# Sequential edits to a minibinder against an anti-sigma factor antagonist

The target is an anti-sigma factor antagonist from Planctomycetales, possibly one domain of it.

Target sequence: MFQKTCQGTVHIISGSDAITSKSADELNAFLDECLSKGQPRIVLNLEQIPLLDSAGLTLLLDTSDRCAQRGGLLQLASPNSLCSDILRATGVGDSFEVFDNVTDAVRSFAR

Starting binder sequence: DERRRRRRESLELFEEIVEAGVEFRRAEERGDRELKLKARARMLRLRRESVSSGKEALFAVALRYARQLYRARAAAEQ

Computed backbone of the complex, before any changes:
């Protein structure tokens, strides 16, 4: 289950479900909505996300590419130790700036 | 490019290790000795491939993930 809020022009997506092939369609719907805007500014709050699988990681990479093509950015915040290890071990984390908390991720968009 | 290719390879390897780890745990639960031996053999092959490509950490993380994934599915069925 996922939900979206905004702080200014920054979209913050949160959830408590594992990001897997089962939940990826729901998450992608929120990401697609953000991508319909000018320069997408998205923070994915991983604080309550227990797991990431290969389908979830692929979605994050594809979304990051789509954001970058439009001059925007997808940021990751607050991964747990397993998700952090997965991002590091797969190399997927190299495509993101990963923040300890949502506030720092949102602040990173301030120019 | 080469960085994108290496990430794709790591994601594919991650998925294979997870599948083997889940299969192994399912075979243990069922008492299916033949399936357990096949899953173990697959896991050992994947470990050798991981070591040879410098991805020992990936292998360890994938097995930890498989264990937690299997436990989560068992809990949800209660």
């Amino acid at each position: 289950m996922f939900q979206k809020t905004c702080q200014g022009t920054v979209h913050i997506i949160s959830g408590s479900d594992a990001i897997t092939s089962k939940s990826a369609d729901e998450l992608n719907a929120f990401l697609d909505e953000c991508l319909s805007k000018g320069q997408p500014r998205i923070v994915l709050n991983l604080e309550q996300i227990p797991l990431l699988d290969s389908a979830g990681l692929t979605l994050l990479l594809d979304t990051s590419d789509r954001c970058a093509q439009r001059g925007g950015l997808l940021q990751l915040a607050s991964p747990n130790s397993l998700c952090s290890d997965i991002l590091r071990a797969t190399g997927v984390g190299d495509s993101f700036e990963v923040f300890d908390n949502v506030t720092d991720a949102v602040r990173s968009f301030a120019r | 490019d080469e960085r994108r290719r290496r990430r794709r390879e790591s994601l594919e390897l991650f998925e294979e290790i997870v599948e083997a780890g889940v299969e192994f745990r399912r075979a243990e639960e069922r008492g299916d000795r033949e399936l357990k031996l096949k899953a173990r053999a697959r896991m050992l092959r994947l470990r050798r491939e991981s070591v040879s490509s410098g991805k020992e950490a990936l292998f360890a993380v994938a097995l930890r993930y498989a264990r937690q994934l299997y436990r989560a599915r068992a809990a949800a069925e209660q």

Every structure and every binding outcome below is a computer prediction; nothing here has been measured at the bench.

## 1. E15K/A57D

I'd call E15K/A57D a predicted winner for binding the target, and it becomes the running best. In the starting design, E15 on binder helix 1 hydrogen-bonds to target S54, while A57 on helix 3 only brushes target A89. After the edit, K15 keeps no more than a light touch on S54, but D57 forms a salt bridge with target R88. The new pairing of opposite charges plausibly outweighs the lost hydrogen bond, though the two changes are not tested apart. Binder Q68, itself unchanged, also comes to rest on target L82.

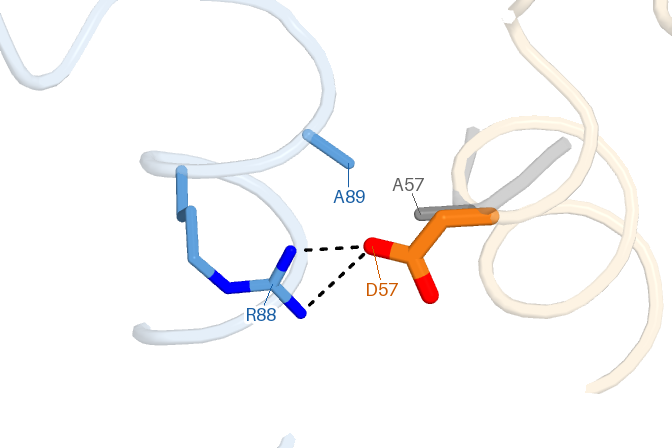
Close-up of A57D with target residues R88 and A89; the old side chain is gray, the new one orange and the target blue. Throughout, dashed lines are the polar contacts of just the one model drawn; the text follows the consensus of the predictions, so the two can differ.

## 2. V61R/R64Y/Y65F

Versus the running best, the V61R/R64Y/Y65F variant is probably the weaker binder, by a wide margin, and it is dropped. All three positions lie on binder helix 3. V61 packs against target D85, I86 and A89; R64 pairs with D85; Y65 covers L51, L52, D53, L82 and I86 and hydrogen-bonds to the backbone of L52 and D53. None of the replacements is placed reliably in the model. One likely cost is charge: tyrosine at 64 cannot form the salt bridge to D85.

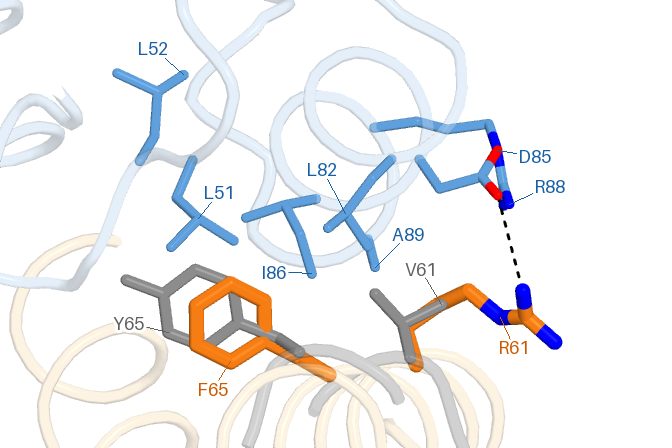
Close-up of V61R and Y65F with target residues L51, L52, L82, D85, I86, R88 and A89.

## 3. Y65R/L69I/A72V

Y65R/L69I/A72V leaves the binder, as predicted, a much weaker one, so the running best stands. The edit again falls on helix 3. Y65 has the broad contacts just described, L69 packs on target L51, and A72 grazes the same leucine. No dependable position is predicted for any of the new side chains. The swaps at 69 and 72 are mild, so the more suspect change is Y65R, which brings a positive charge to a patch rich in leucine. That remains an inference, since the three were changed together.

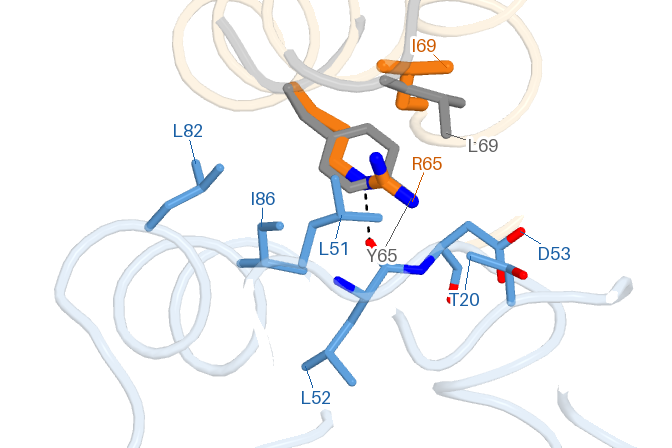
Close-up of Y65R and L69I with target residues T20, L51, L52, D53, L82 and I86.

## 4. F14Y/L58V

Predicted affinity of the binder for the target following F14Y/L58V, with the running best as reference, increases, and the edit is carried forward. F14 on helix 1 packs on target D53, S54, I86 and T90. Y14 keeps all four, adds L57, and hydrogen-bonds to the backbone of L52. On helix 3, the smaller V58 gives up T90 and touches A89 only lightly. The likely gain is tyrosine's hydroxyl, which adds a polar contact while the aromatic ring stays. The model also shows R64 reaching L82 and Q68 reaching L51.

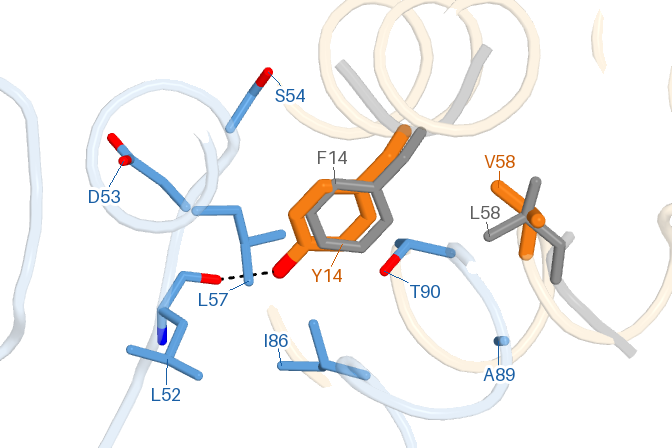
Close-up of F14Y and L58V with target residues L52, D53, S54, L57, I86, A89 and T90.

## 5. L11M/R64W

Taken as a pair, L11M/R64W appears to disfavor binding strongly in the prediction, and the running best is kept. L11 on helix 1 packs on target L57, T90 and V92; R64 on helix 3 packs on L82 and holds its salt bridge with D85. Neither methionine nor tryptophan finds a trustworthy place at the interface. Tryptophan has no charge to offer D85, which probably hurts. What L11M contributes cannot be separated out.

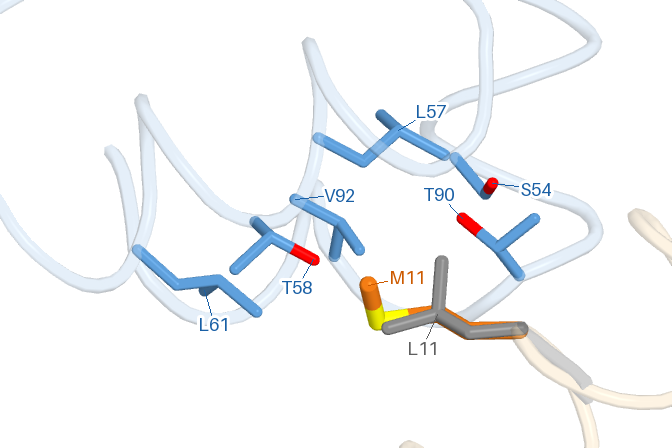
Close-up of L11M with target residues S54, L57, T58, L61, T90 and V92.

## 6. V61Q/R64E

What is modeled in this case is V61Q/R64E, and it appears to impair binding to the target severely; the running best does not change. V61 offers a greasy side chain to target D85, I86 and A89, and R64 pairs with D85. The predicted contacts of both are lost, with no reliable new ones. Glutamate at 64 would set a negative charge near the negative D85, so repulsion probably replaces attraction there. Glutamine at 61 is also more polar than valine, but its share of the loss is unknown.

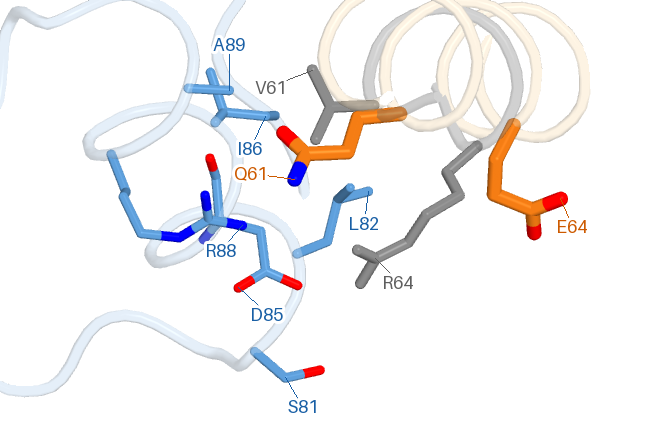
Close-up of V61Q and R64E, the variant laid onto the earlier design's pose, with target residues S81, L82, D85, I86, R88 and A89.

## 7. Y14N/Y65W

I'd call Y14N/Y65W a clear loser for binding the target, at least as predicted, and it goes no further. Y14 on helix 1 packs on target D53, S54, L57, I86 and T90 and hydrogen-bonds to the backbone of L52. Y65 on helix 3 lies against L51, L52 and D53. Neither replacement is modeled with confidence. Asparagine is polar but small and has no ring, so it probably cannot cover the surface that Y14 does. The effect of Y65W is not resolved.

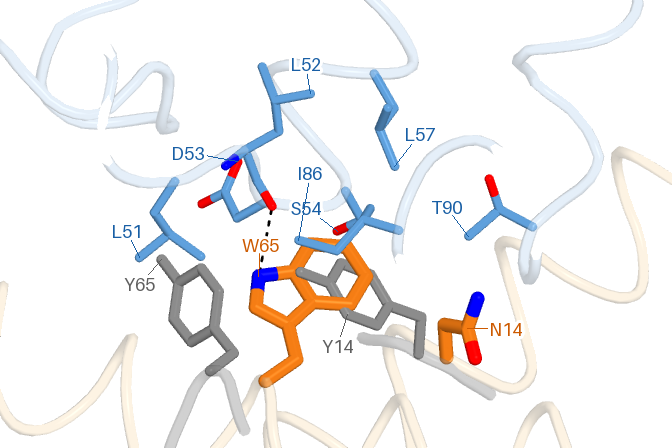
Close-up of Y14N and Y65W with target residues L51, L52, D53, S54, L57, I86 and T90.

## 8. L11K/V61M

Versus the running best, the L11K/V61M variant is probably the weaker binder, again by a large predicted difference, and it is set aside. L11 sits on target L57, T90 and V92, and V61 on D85, I86 and A89. Both sets of contacts lose their confident placement. Lysine brings a charge to a spot where leucine meets largely nonpolar neighbors, which is the more obvious liability. Methionine stays nonpolar, so the contacts give no clear reason to blame it.

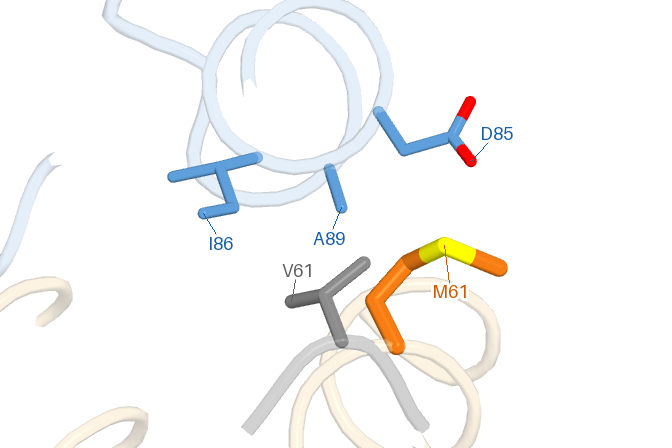
Close-up of V61M with target residues D85, I86 and A89.

## 9. L11K/Y14W

L11K/Y14W leaves the binder a far weaker one by prediction, and the running best is retained. Both residues are on helix 1: L11 against target L57, T90 and V92, and Y14 across D53, S54, L57, I86 and T90 with its hydrogen bond to the backbone of L52. No secure arrangement is predicted for the new pair. The charge of K11 is again a plausible problem. Tryptophan keeps an aromatic character but is larger than tyrosine and lacks its hydroxyl; whether that matters cannot be told from this pairing.

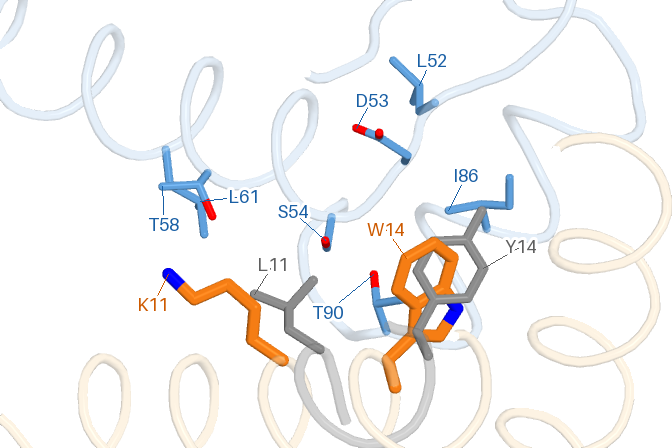
Close-up of L11K and Y14W with target residues L52, D53, S54, T58, L61, I86 and T90.

## 10. R7K/Y65R/Q68D

Predicted affinity of the binder for the target following R7K/Y65R/Q68D, with the running best as reference, decreases sharply, and the edit is not kept. R7 on helix 1 packs on target L61, G91 and V92 and hydrogen-bonds to S95. On helix 3, Y65 touches L51, L52 and D53, while Q68 rests on L51 and L82. The variant gives no reliable contacts at any of the three. Charges placed beside the target's leucines at 65 and 68 are a reasonable suspicion, but the combination hides which change matters most.

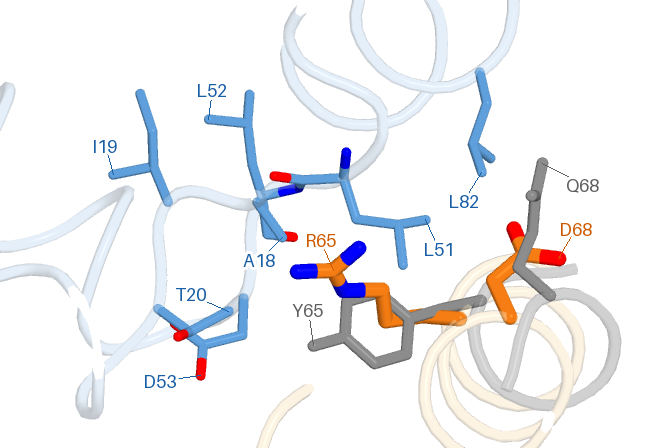
Close-up of Y65R and Q68D, the variant laid onto the earlier design's pose, with target residues A18, I19, T20, L51, L52, D53 and L82.

## 11. R7L/R64I

Taken as a pair, R7L/R64I appears to disfavor binding in the prediction, by a plain rather than a drastic margin, and the running best stays. L7 still packs on target L61, G91 and V92, but the hydrogen bond to S95 is gone. I64 still packs on L82, but the salt bridge with D85 is gone. The nonpolar contacts survive and the polar ones do not, which probably accounts for the loss. Elsewhere, binder R4 gains contact with L61 and Y65 loses L52.

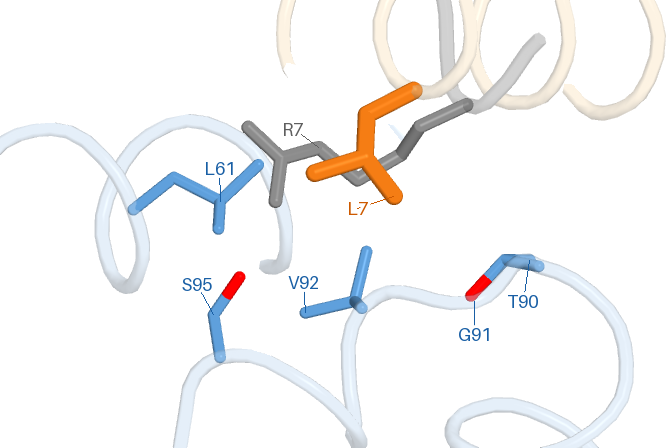
Close-up of R7L with target residues L61, T90, G91, V92 and S95.

## 12. L11M/V58A/Y65W

What is modeled in this case is L11M/V58A/Y65W, and it appears to impair binding to the target heavily, so nothing is carried forward. L11 contacts target L57, T90 and V92; V58 only grazes A89; Y65 packs on L51, L52 and D53. All three replacements lack a believable position. Each stays largely nonpolar, and V58 had little contact to lose, so the contacts do not explain why the predicted drop is so large.

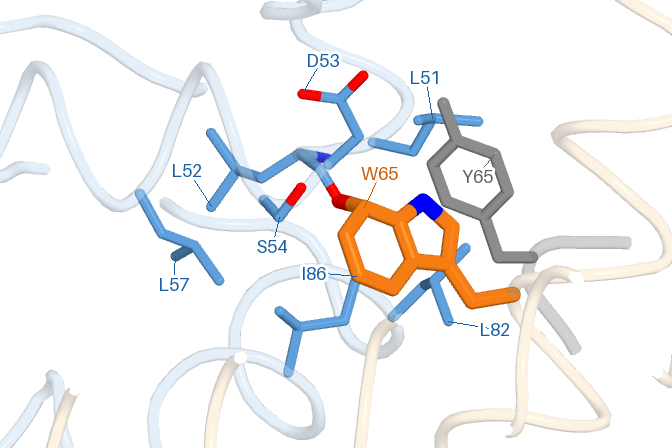
Close-up of Y65W with target residues L51, L52, D53, S54, L57, L82 and I86.

## 13. R7F/R64I

I'd call R7F/R64I a loser for binding the target, with a large predicted loss, and the running best is unchanged. R7 supplies packing on target L61, G91 and V92 plus the hydrogen bond to S95, and R64 supplies the salt bridge with D85 plus packing on L82. Here neither new side chain is placed with confidence. Phenylalanine and isoleucine can replace neither polar interaction, which likely contributes to the loss.

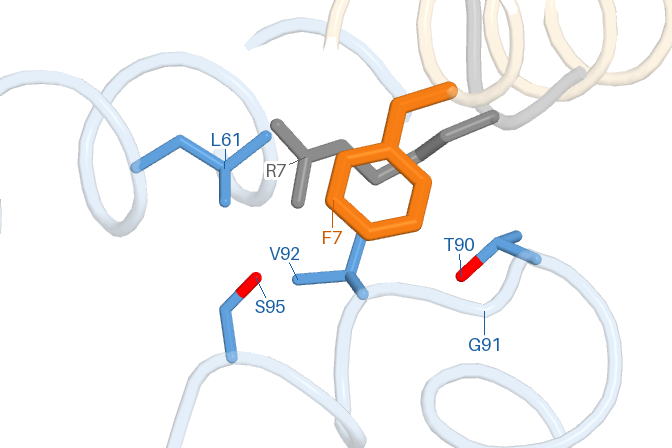
Close-up of R7F with target residues L61, T90, G91, V92 and S95.

## 14. R4K/R7K

Versus the running best, the R4K/R7K variant is probably the weaker binder, by a plain predicted margin, and it is not adopted. Both positions are on helix 1. R4 makes only a slight contact with target D65, and K4 makes no lasting one. K7 keeps the hydrogen bond to S95 and the packing on L61 and G91, but loses V92. Positive charge is preserved at both sites, so the loss more likely reflects the reduced contact than a change of charge.

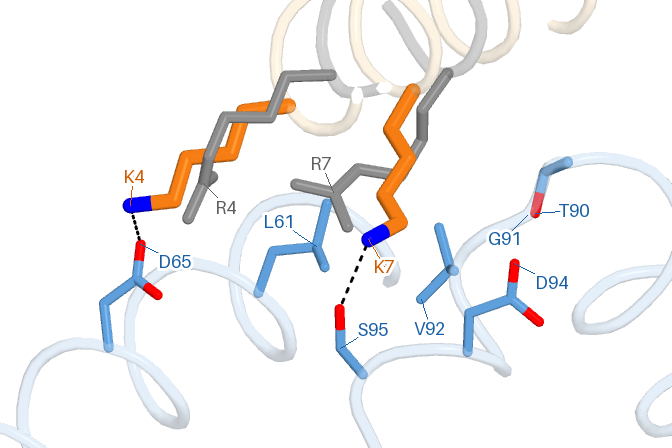
Close-up of R4K and R7K with target residues L61, D65, T90, G91, V92, D94 and S95.

## 15. V61A/R64H/Q68H

V61A/R64H/Q68H leaves the binder, by prediction, a much weaker one, and the running best persists. These helix 3 residues meet the target at D85, I86 and A89 (V61), at L82 and D85 (R64), and at L51 and L82 (Q68). The model settles on no firm position for the replacements. Alanine is smaller than valine, and histidine carries a positive charge less dependably than arginine, so both packing and charge pairing probably suffer.

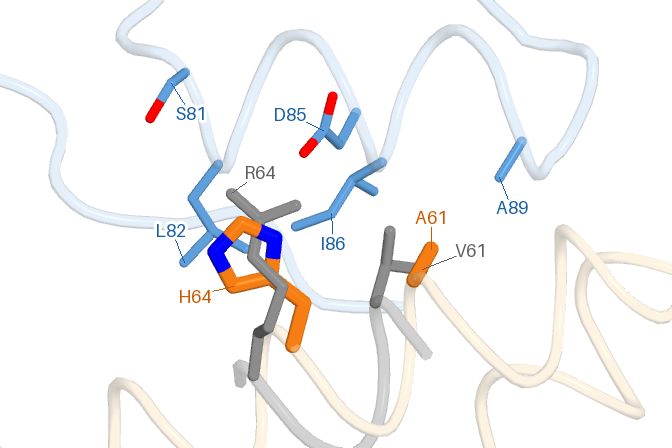
Close-up of V61A and R64H with target residues S81, L82, D85, I86 and A89.

## 16. K15F/V61T/R64M

Predicted affinity of the binder for the target following K15F/V61T/R64M, with the running best as reference, decreases greatly, and the edit is discarded. K15 on helix 1 packs on target S54; V61 and R64 on helix 3 cover D85, I86, A89 and L82. Reliable contacts are missing for all three new residues. Methionine cannot keep the salt bridge to D85, a likely part of the loss. The shares of K15F and V61T remain open.

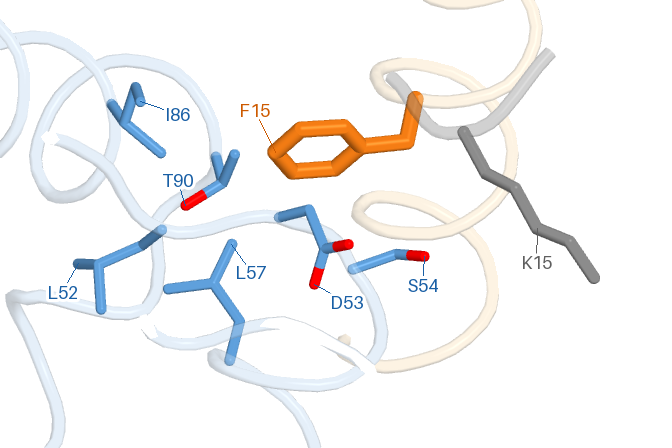
Close-up of K15F with target residues L52, D53, S54, L57, I86 and T90.

## 17. L11I/Y65A/Q68R

Taken together, L11I/Y65A/Q68R appears to favor binding by a large predicted margin, and it becomes the running best. I11 keeps target V92 and gains S54, but leaves L57 and T90. A65 retains only faint contact with L51, L82 and I86, and V61 loses A89. Against these losses, R68 packs on P50, L51 and L82 and hydrogen-bonds to the backbone of P50. Arginine's long, polar side chain probably helps here, although no variant isolates it from the other two changes.

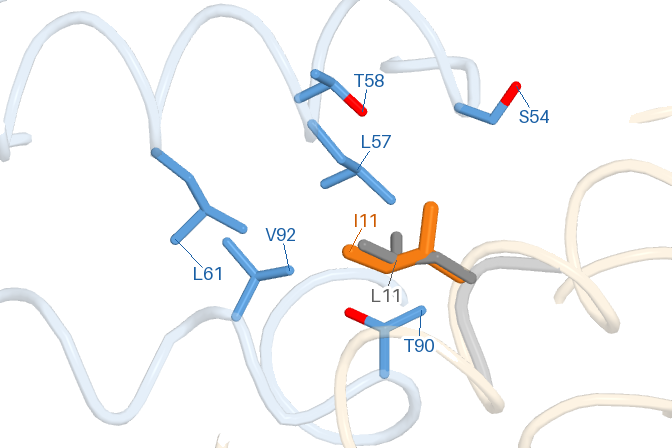
Close-up of L11I with target residues S54, L57, T58, L61, T90 and V92.

## 18. S10P/L69F

What is modeled in this case is S10P/L69F, and it appears to impair binding to the target by a plain margin, so the running best remains. P10 on helix 1 still packs on target T90, as S10 does. F69 on helix 3 gains packing on L51 and D53, and V61 regains A89. Meanwhile R7 loses G91 and V92, and Y14 loses S54. Proline fits poorly inside a helix, so a disturbed helix 1 may explain those losses, but this is only an inference.

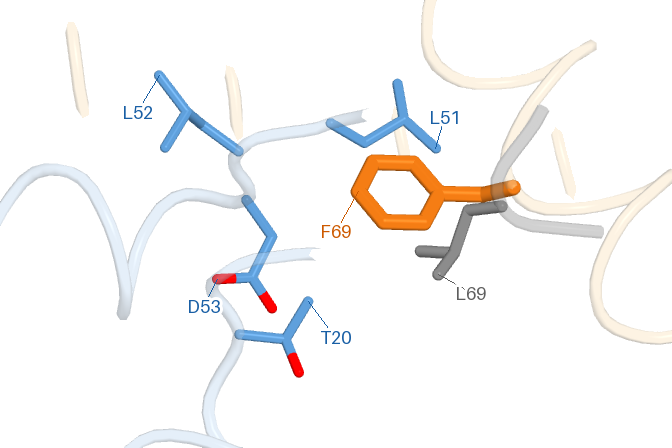
Close-up of L69F with target residues T20, L51, L52 and D53.

## The final design

The overall best is the design from step 17, predicted to bind far better than the start. It combines E15K/A57D, F14Y/L58V and L11I/Y65A/Q68R.

Final binder sequence: DERRRRRRESIELYKEIVEAGVEFRRAEERGDRELKLKARARMLRLRRESVSSGKEDVFAVALRAARRLYRARAAAEQ

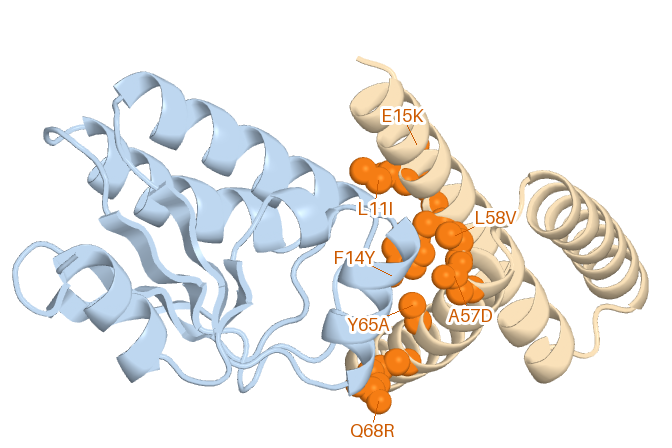
The whole final complex, with the target in pale blue, the binder in pale orange and the side chains that differ from the start as orange spheres.

## What this target wants from a binder

The predictions favor a two-helix interface that mixes nonpolar packing with well-placed charges. On binder helix 1, position 7 favors arginine, which packs near target L61, G91 and V92 while hydrogen-bonding to S95; lysine, leucine and phenylalanine all appear in weaker variants. Position 11 favors a branched nonpolar side chain: leucine and isoleucine serve, while methionine and lysine occur only in losing combinations. Position 14 favors tyrosine, with a ring for packing and a hydroxyl for the backbone of L52.

On helix 3, aspartate at 57 suits target R88, and arginine at 64 suits D85. Every replacement tried at 64 belongs to a weaker variant, and all of them lose or weaken the positive charge. Valine at 61 is likewise never improved upon, but always alongside other changes. Arginine at 68 is favored beside P50, L51 and L82, whereas aspartate and histidine there accompany losses. Position 65 can be as small as alanine in the best design, so broad contact there is not essential; arginine and tryptophan fare badly in the combinations tried.

What to avoid, on these predictions, is removing the charge that faces D85, putting lysine at 11, or risking proline in helix 1. Because every step changes several residues at once, these are preferences of whole combinations rather than proven effects of single residues.